# Mutating a nanobody against a bacterial DNA repair methyltransferase

The target was a bacterial methylated-DNA--[protein]-cysteine S-methyltransferase, a protein that repairs alkylated DNA by transferring the alkyl group to one of its own cysteines.

Target sequence: MERIRFGVATCELGWVLAAATDRGLCTIELGDEPAALEARLRAQFLHAHLVRDPDFGRWMEQIVAFLDAPQRELSLPLDLRGTAFQRRVWAALREVPAGEVVSYAELAARIGKPSAVRAVAGACAANHLAVAIPCHRVVRKNGDLSGYRWGVERKRRLLEKERNG

Starting nanobody (VHH) sequence: QVQLVESGGGLVQPGGSLRLSCAASGRGATFDDFDMTAWFRQAPGQGLEAVATIGSFNPSKYYADSVKGRFTISRDNSKNTLYLQMNSLRAEDTAVYYCAAYDDDSGQDFYWGQGTLVTVSS

Computed backbone of the complex, before any changes:
């Protein structure tokens, strides 16, 4: 049975839940209610032993600081769980710096799969690591935010913070 | 329909320069309106590589690591033309270069040019 450490805290964007395996962070979720975040984590990891770990609070402090100032680097290890295609998309996203935005077509081009624009959008939606995998930096033509797994308003606020930093 | 036509390819010595051009024509073929435009290349026996991209609404530019500092993508909307300035060319840059554009409003994938051959050889 896999052991997953987690914590819940507040940040400027509301509530954050983060979870980690022995290999690193596997979940960063944003929301308005901490109980709902924890319930979603438990539903997501039905076959895992979820543990509140006292040492995880130091990770939570770093994660909150990162979410409040995403121009900074998050130096915690990540455990990226997804298909090979999803991981390629997420790796390309991590190269998009704060203050810049890209389209789904630009991401598809960058990974050498220009025919896969819709699949790239699907990979962005499958992101479990808010801000650390910066899918909020993907926008449509005319700056249309189109959507964000954790709410379009959070995406707007992140982009504003990144432009002003 | 949208047509992209590349020009400017040819034979050049290592260390030399070339400028590729891509003209867009046809109904709705305005580089200003595309979501993004790009140069790709394909060397013999290799897959497609995105060499450089430029977005329409956020004019940030992307370059492959292999060409950073040597190649410059640019667009002249008054001439409806995309350019790739290639400096300090190396043998590894030998490839067919393709102009590409994406228009999300059309519901299509990329529009592609026919390609222009660049050969870097002594």

The site on the target combined a helical surface, including Ala105, Glu106, Ala109, Arg110 and Val117, with loops carrying Val101, Pro114 and the basic pair Arg140 and Lys141. Residues are numbered sequentially along each chain, with no antibody numbering scheme.

All structures and binding effects described here were computed, and none was measured. Each candidate was made by mutating the incumbent, the best design up to that point, and was then compared with it.

Candidate 1. The M36Y+S60R variant showed greatly reduced predicted binding to the target. In the starting nanobody, Met36 of CDR1 lay against target Ala105 and Glu106, while Ser60 of CDR2 grazed target Glu100, Val101 and Glu106. The variant could not be placed on the target with confidence. Both new side chains were bulkier and may have crowded the interface, but their effects could not be separated.

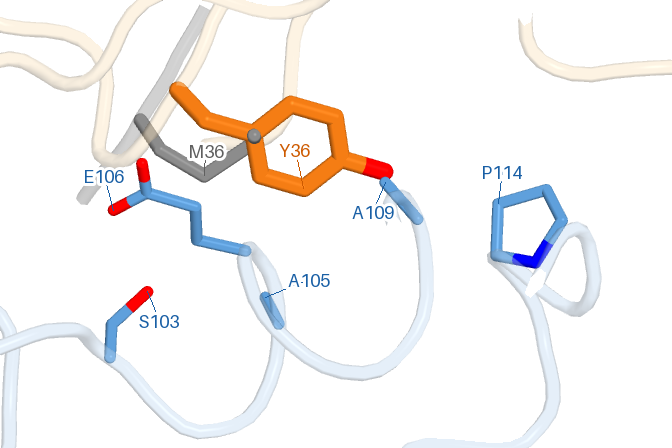
M36Y near target Ala105, Glu106 and Ala109, with the old side chain in gray, the new one in orange and target residues in blue. These views use one predicted model apiece and draw its polar contacts as dashes; only those that persist from model to model count as bonds in the text.

Candidate 2. The binder was altered by S60I, and its predicted grip on the target loosened sharply. No reliable binding geometry emerged. Although Ser60 had made only glancing contact, a small hydroxyl group may have suited the edge of the target's Val101 loop better than a branched hydrocarbon. Light contact does not necessarily mean spare room.

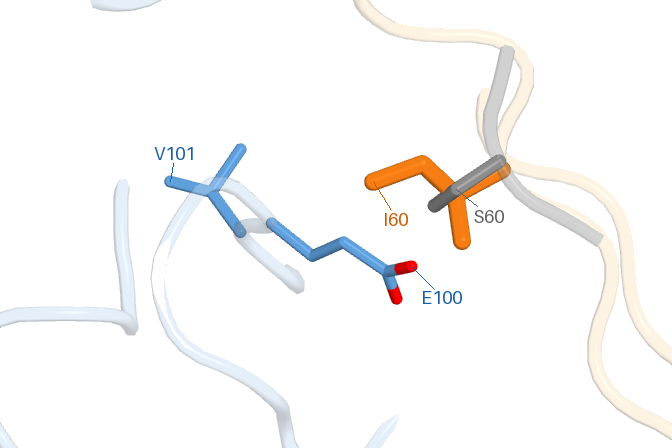
S60I beside target Glu100 and Val101.

Candidate 3. Next to the incumbent, the Y62L+Y102W variant was predicted to bind far worse. Tyr62 of CDR2 had rested on target Arg110, and Tyr102 of CDR3 on target Ala105 and Val117. Leucine removed an aromatic face that could lie along an arginine, while tryptophan required more room against the helical surface. Either might have caused the loss, and the variant's contacts were too uncertain to tell.

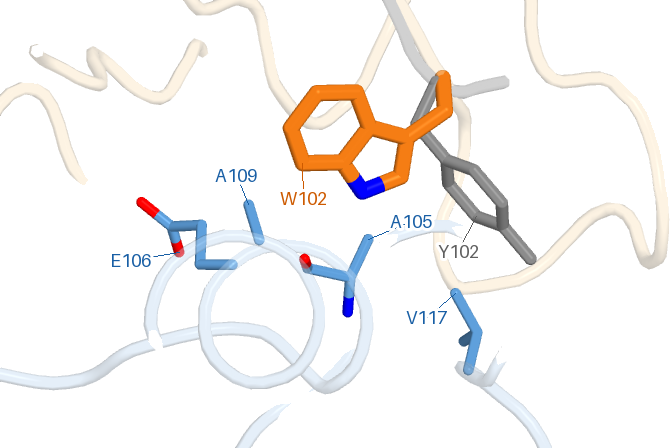
Y102W, laid onto the earlier design's pose, near target Ala105, Glu106, Ala109 and Val117.

Candidate 4. The F57T variant showed reduced binding in the prediction. Phe57 of CDR2 had leaned against target Lys141 and Asn142. The variant had no dependable placement, but the short threonine side chain probably could not cover as much of this loop as a phenyl ring.

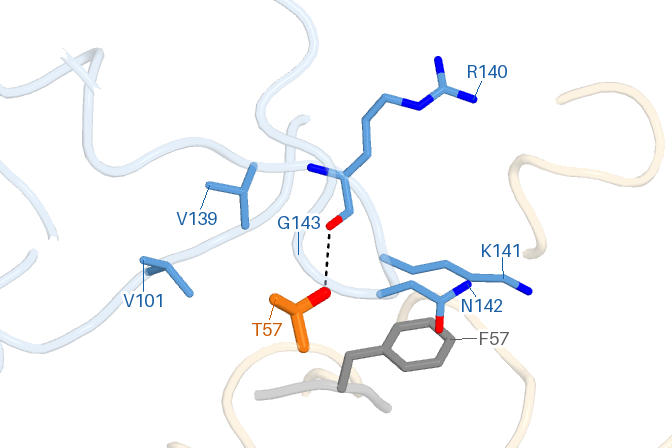
F57T beside target Val101 and the loop from Val139 to Gly143.

Candidate 5. The binder received N58D, and its modelled hold on the target became much weaker. Asn58 of CDR2 had touched target Val101 and hydrogen-bonded to its backbone. Aspartate has nearly the same shape, but lacks the amide hydrogen-bond donor and brings a negative charge, here near target Glu100. Either difference could explain why no convincing complex was found.

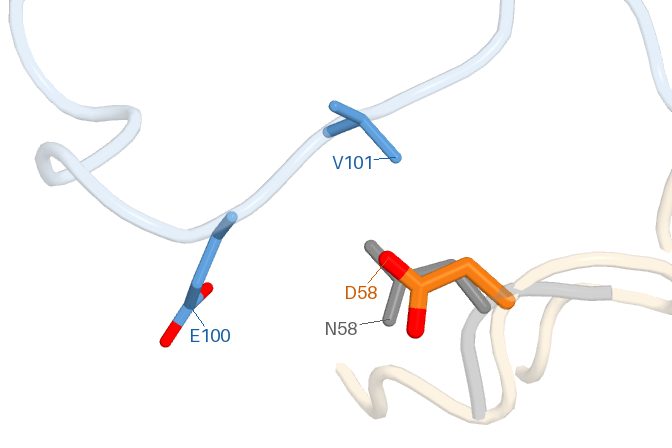
N58D next to target Glu100 and Val101.

Candidate 6. Compared with the incumbent, the F110W variant was expected to bind far less well. Phe110 of CDR3 had sat against target Ala105 and Pro114, whose compact nonpolar side chains offer a good surface for a ring. The larger indole may not have fitted there, although the variant's position was too uncertain to show a clash.

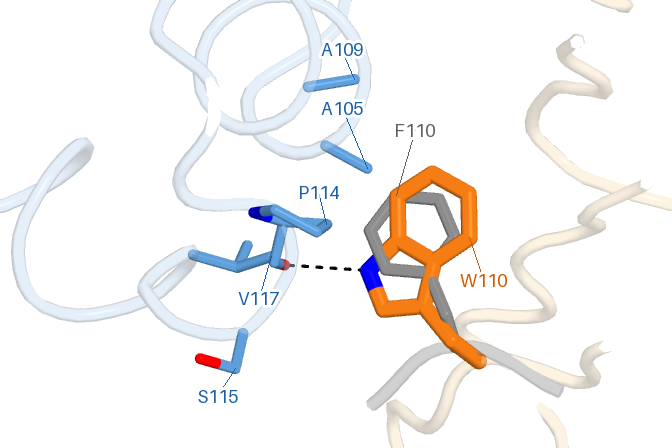
F110W among target Ala105, Pro114, Ser115 and Val117.

Candidate 7. The M36Y+F110Q variant showed lower computed binding. Both original side chains had touched target Ala105, with Met36 also reaching Glu106 and Phe110 reaching Pro114. The mutations exchanged a flexible chain for a rigid ring, and a nonpolar ring for a polar amide. Either could have disturbed the packing around Ala105, but no trustworthy structure was available to check.

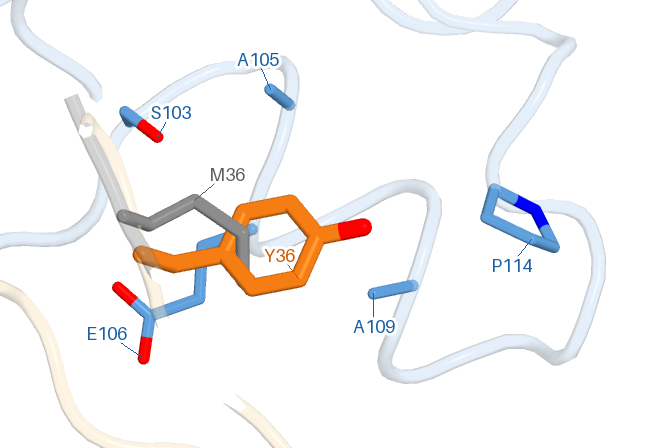
M36Y with target Ser103, Ala105, Glu106, Ala109 and Pro114.

Candidate 8. The binder was changed by F110M, which greatly loosened its predicted grip. Methionine kept this CDR3 position hydrophobic, yet the variant found no well-defined place on the target. Together with the tryptophan result, this suggested that the surface at target Ala105 and Pro114 favored a flat ring of about phenylalanine's size.

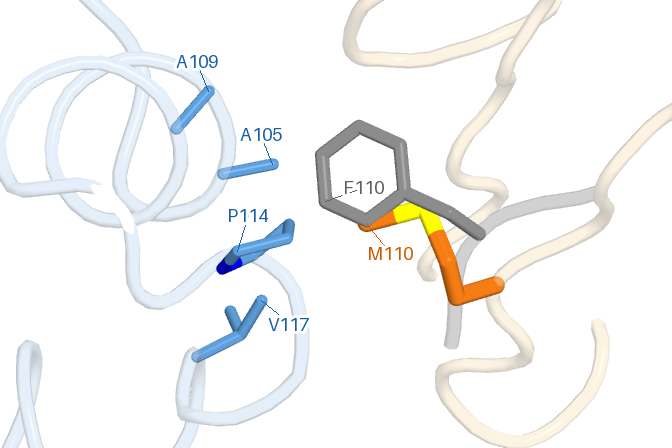
F110M near target Ala105, Ala109, Pro114 and Val117.

Candidate 9. Against the incumbent, the Y102M variant was modelled as binding much worse. Its docking was uncertain, so whether methionine still reached target Ala105 and Val117 was unknown. The broad, rigid ring of binder Tyr102 may have covered those residues in a way that a flexible chain could not. The starting design remained the incumbent.

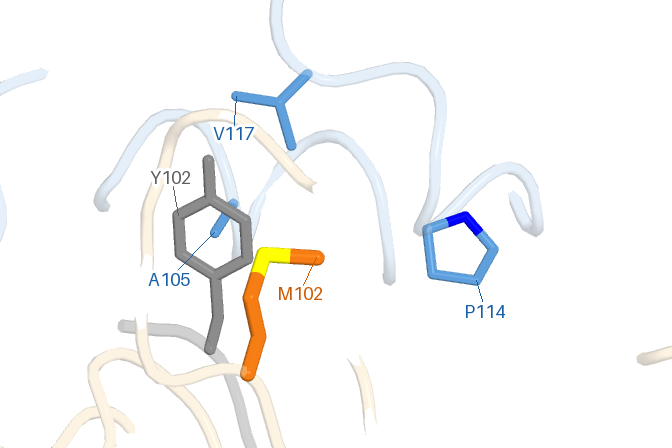
Y102M near target Ala105, Pro114 and Val117.

Candidate 10. The D109H+F110Y variant showed improved predicted binding and became the incumbent. In CDR3, Tyr110 kept the ring contact with target Pro114 and added a hydrogen bond to its backbone, though it no longer lay against Ala105. Binder Asp109 had only brushed target Ser115, and His109 made no consistent contact. Elsewhere, binder Asp35 gained hydrogen bonds to target Ser103 and the Lys141 backbone, while binder Phe57 lost contact with Lys141 and binder Asn58 lost its bond and packing with Val101. The new hydroxyl was a plausible source of the gain, but the mutations were tested together, and both were carried forward.

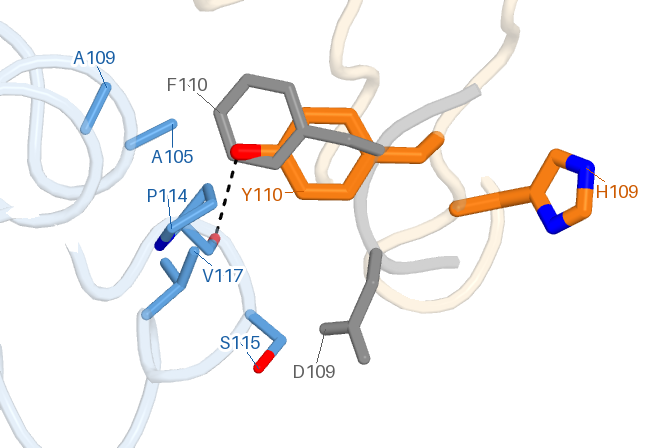
D109H+F110Y near target Ala105, Pro114, Ser115 and Val117.

Candidate 11. The binder was altered by M36Y+S56T, and its computed hold weakened greatly. In the incumbent, Met36 still lay against target Ala105 and Glu106, and Ser56 of CDR2 touched target Lys141. Both mutations added bulk where the proteins already met, which may explain why the variant could not be positioned reliably.

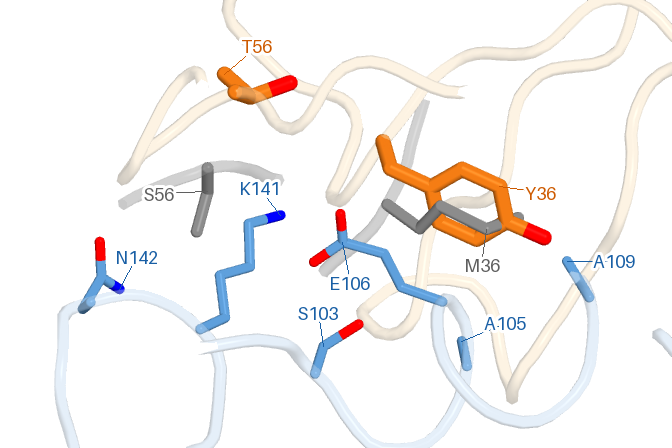
M36Y+S56T with target Ala105, Glu106, Lys141 and Asn142.

Candidate 12. Next to the incumbent, the M36Y variant was predicted to bind far worse. It gave no credible complex, showing that this mutation was sufficient for a large loss without a partner. Methionine can bend to follow the helix at target Ala105 and Glu106, whereas tyrosine was probably too wide and stiff.

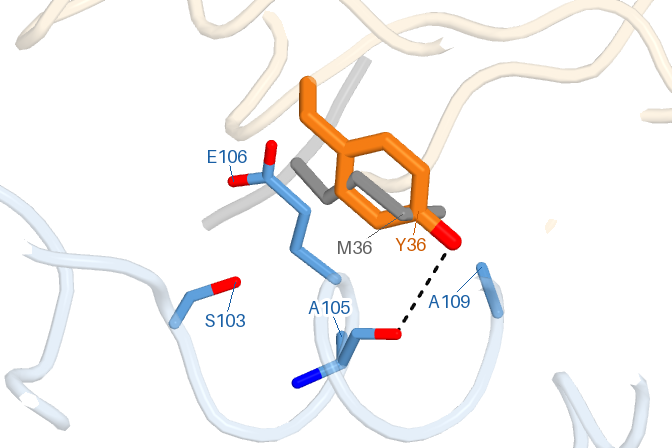
M36Y beside target Ser103, Ala105, Glu106 and Ala109.

Candidate 13. The D35S+Y110F variant showed sharply reduced modelled binding. Asp35 of CDR1 had bonded to target Ser103 through its own backbone and to the target Lys141 backbone through its side chain. Serine shortened that side chain and removed its charge, while phenylalanine removed the hydroxyl that bonded to target Pro114. Lost polar contacts were a likely cause, but the variant's geometry was unresolved and neither mutation could be singled out.

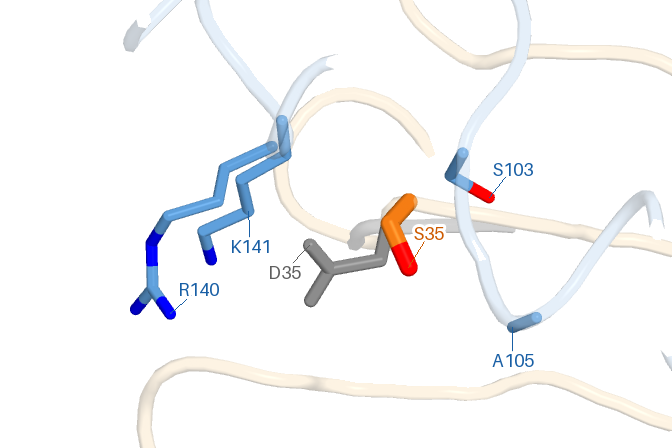
D35S near target Ser103, Ala105, Arg140 and Lys141.

Candidate 14. The binder received F57L, and its predicted grip loosened. In the incumbent, Phe57 covered target Asn142 and Gly143, whereas leucine touched Val101 and Asn142. Binder Met36 gained contact with target Ala109, but binder Asp35 lost its backbone hydrogen bond to target Ser103. A branched side chain seemed to seat the nanobody less favorably than a flat ring.

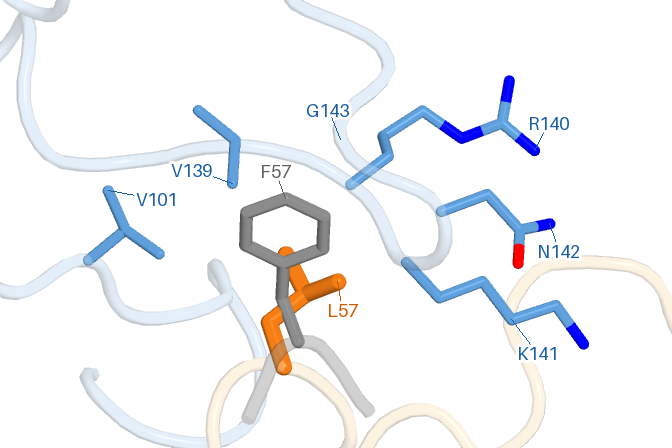
F57L with target Val101, Lys141, Asn142 and Gly143.

Candidate 15. Relative to the incumbent, the F57Q+S60M variant was expected to bind much more weakly. Binder Ser60 by now formed a hydrogen bond to the backbone of target Val101, which a methionine side chain could not replace. Glutamine also removed the ring lying on target Asn142 and Gly143. Both changes may have contributed, and no clear bound arrangement emerged.

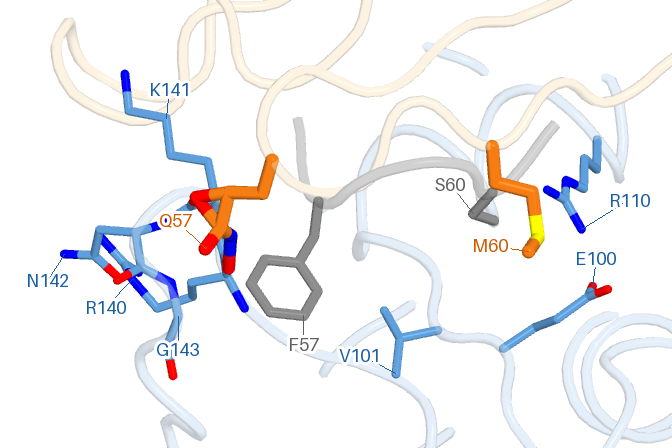
F57Q+S60M near target Glu100, Val101, Asn142 and Gly143.

Candidate 16. The D104M variant showed stronger predicted binding and became the incumbent. Asp104 of CDR3 had formed a salt bridge with target Arg140 in the starting design, but scarcely reached it after candidate 10. Methionine settled against both Arg140 and the target's own Tyr104, and binder Asp35 also gained packing against Arg140. The mutation apparently traded an underused charge for useful nonpolar contact.

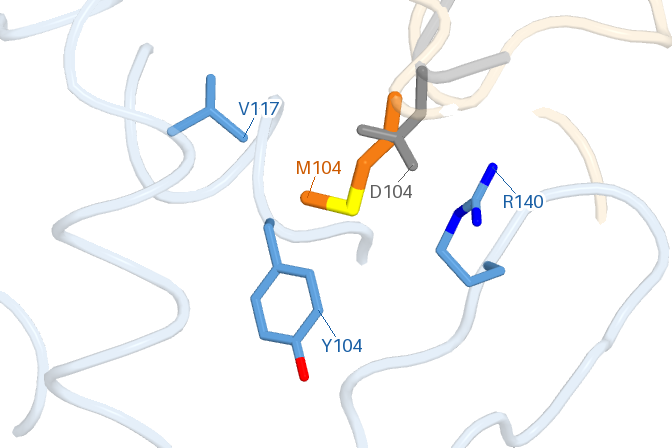
D104M among target Tyr104, Val117 and Arg140.

Candidate 17. The binder was changed by D35Q+M104A, and its modelled grip became far looser. Binder Asp35 had held a salt bridge to target Arg140, which neutral glutamine could not form. Alanine was probably too short to take over methionine's contacts with target Tyr104 and Arg140. The variant could not be placed with any certainty, and each mutation's share of the loss remained unknown.

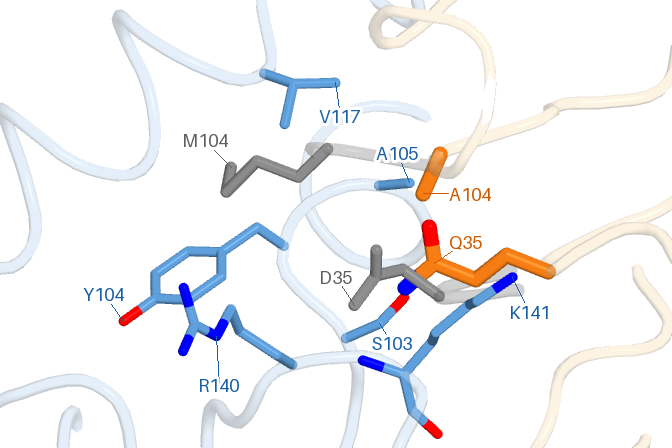
D35Q+M104A near target Ser103, Tyr104, Arg140 and Lys141.

Candidate 18. Next to the incumbent, the F57Q variant was predicted to bind far worse. Glutamine still touched target Asn142 and Gly143 and also reached Lys141, so the contacts alone did not explain the loss. Since threonine and leucine had also fared worse at this position, the aromatic ring itself probably mattered.

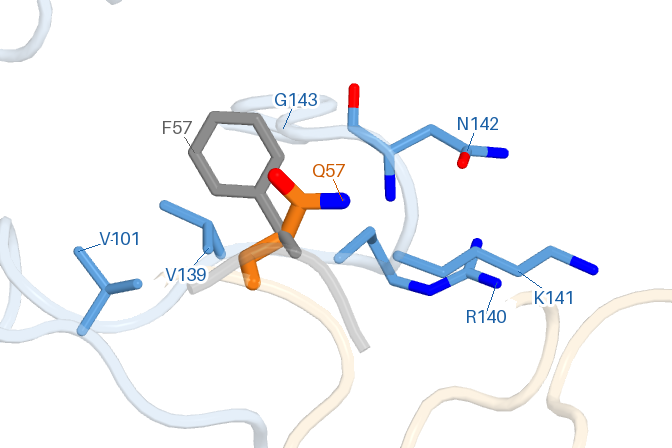
F57Q beside target Val101, Lys141, Asn142 and Gly143.

The best design was candidate 16, carrying D104M+D109H+F110Y, all in CDR3. It was predicted to bind far better than the starting nanobody, with moderate confidence in the modelled interface.

Final sequence: QVQLVESGGGLVQPGGSLRLSCAASGRGATFDDFDMTAWFRQAPGQGLEAVATIGSFNPSKYYADSVKGRFTISRDNSKNTLYLQMNSLRAEDTAVYYCAAYDMDSGQHYYWGQGTLVTVSS

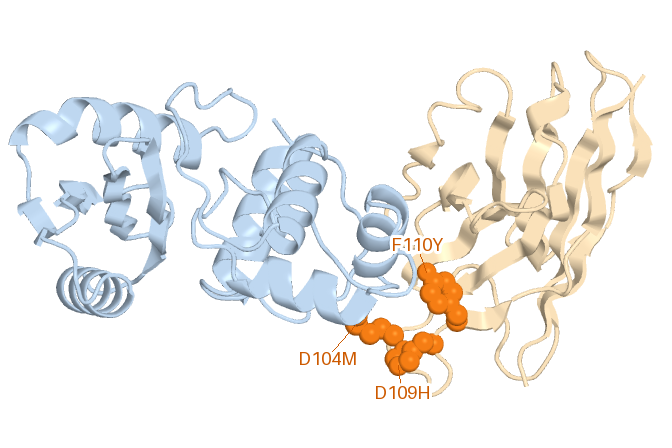
The whole final complex, with the target in pale blue, the binder in pale orange and the side chains of D104M+D109H+F110Y as orange spheres.

At the target's basic loop, the predictions favored acidic partners with a nonpolar neighbor. Binder Asp35, Asp103 and Asp105 formed salt bridges to target Arg140, with the latter two also reaching Lys141, while binder Met104 covered target Tyr104 and Arg140. On the helical surface, they favored a flexible methionine at binder position 36 and a tyrosine at 102. Beside target Pro114, they favored a single aromatic ring at binder position 110, with tyrosine offering a hydrogen bond to the backbone, although its benefit was seen only alongside D109H.

In CDR2, the predictions favored Phe57 over target Asn142 and Gly143, and the neutral, polar Asn58 and Ser60 along the backbone of target Gly99 and Val101. They argued against tyrosine at binder position 36, aspartate at 58, bulk at 60, tryptophan at 110, and giving up the ring at 57, 102 or 110.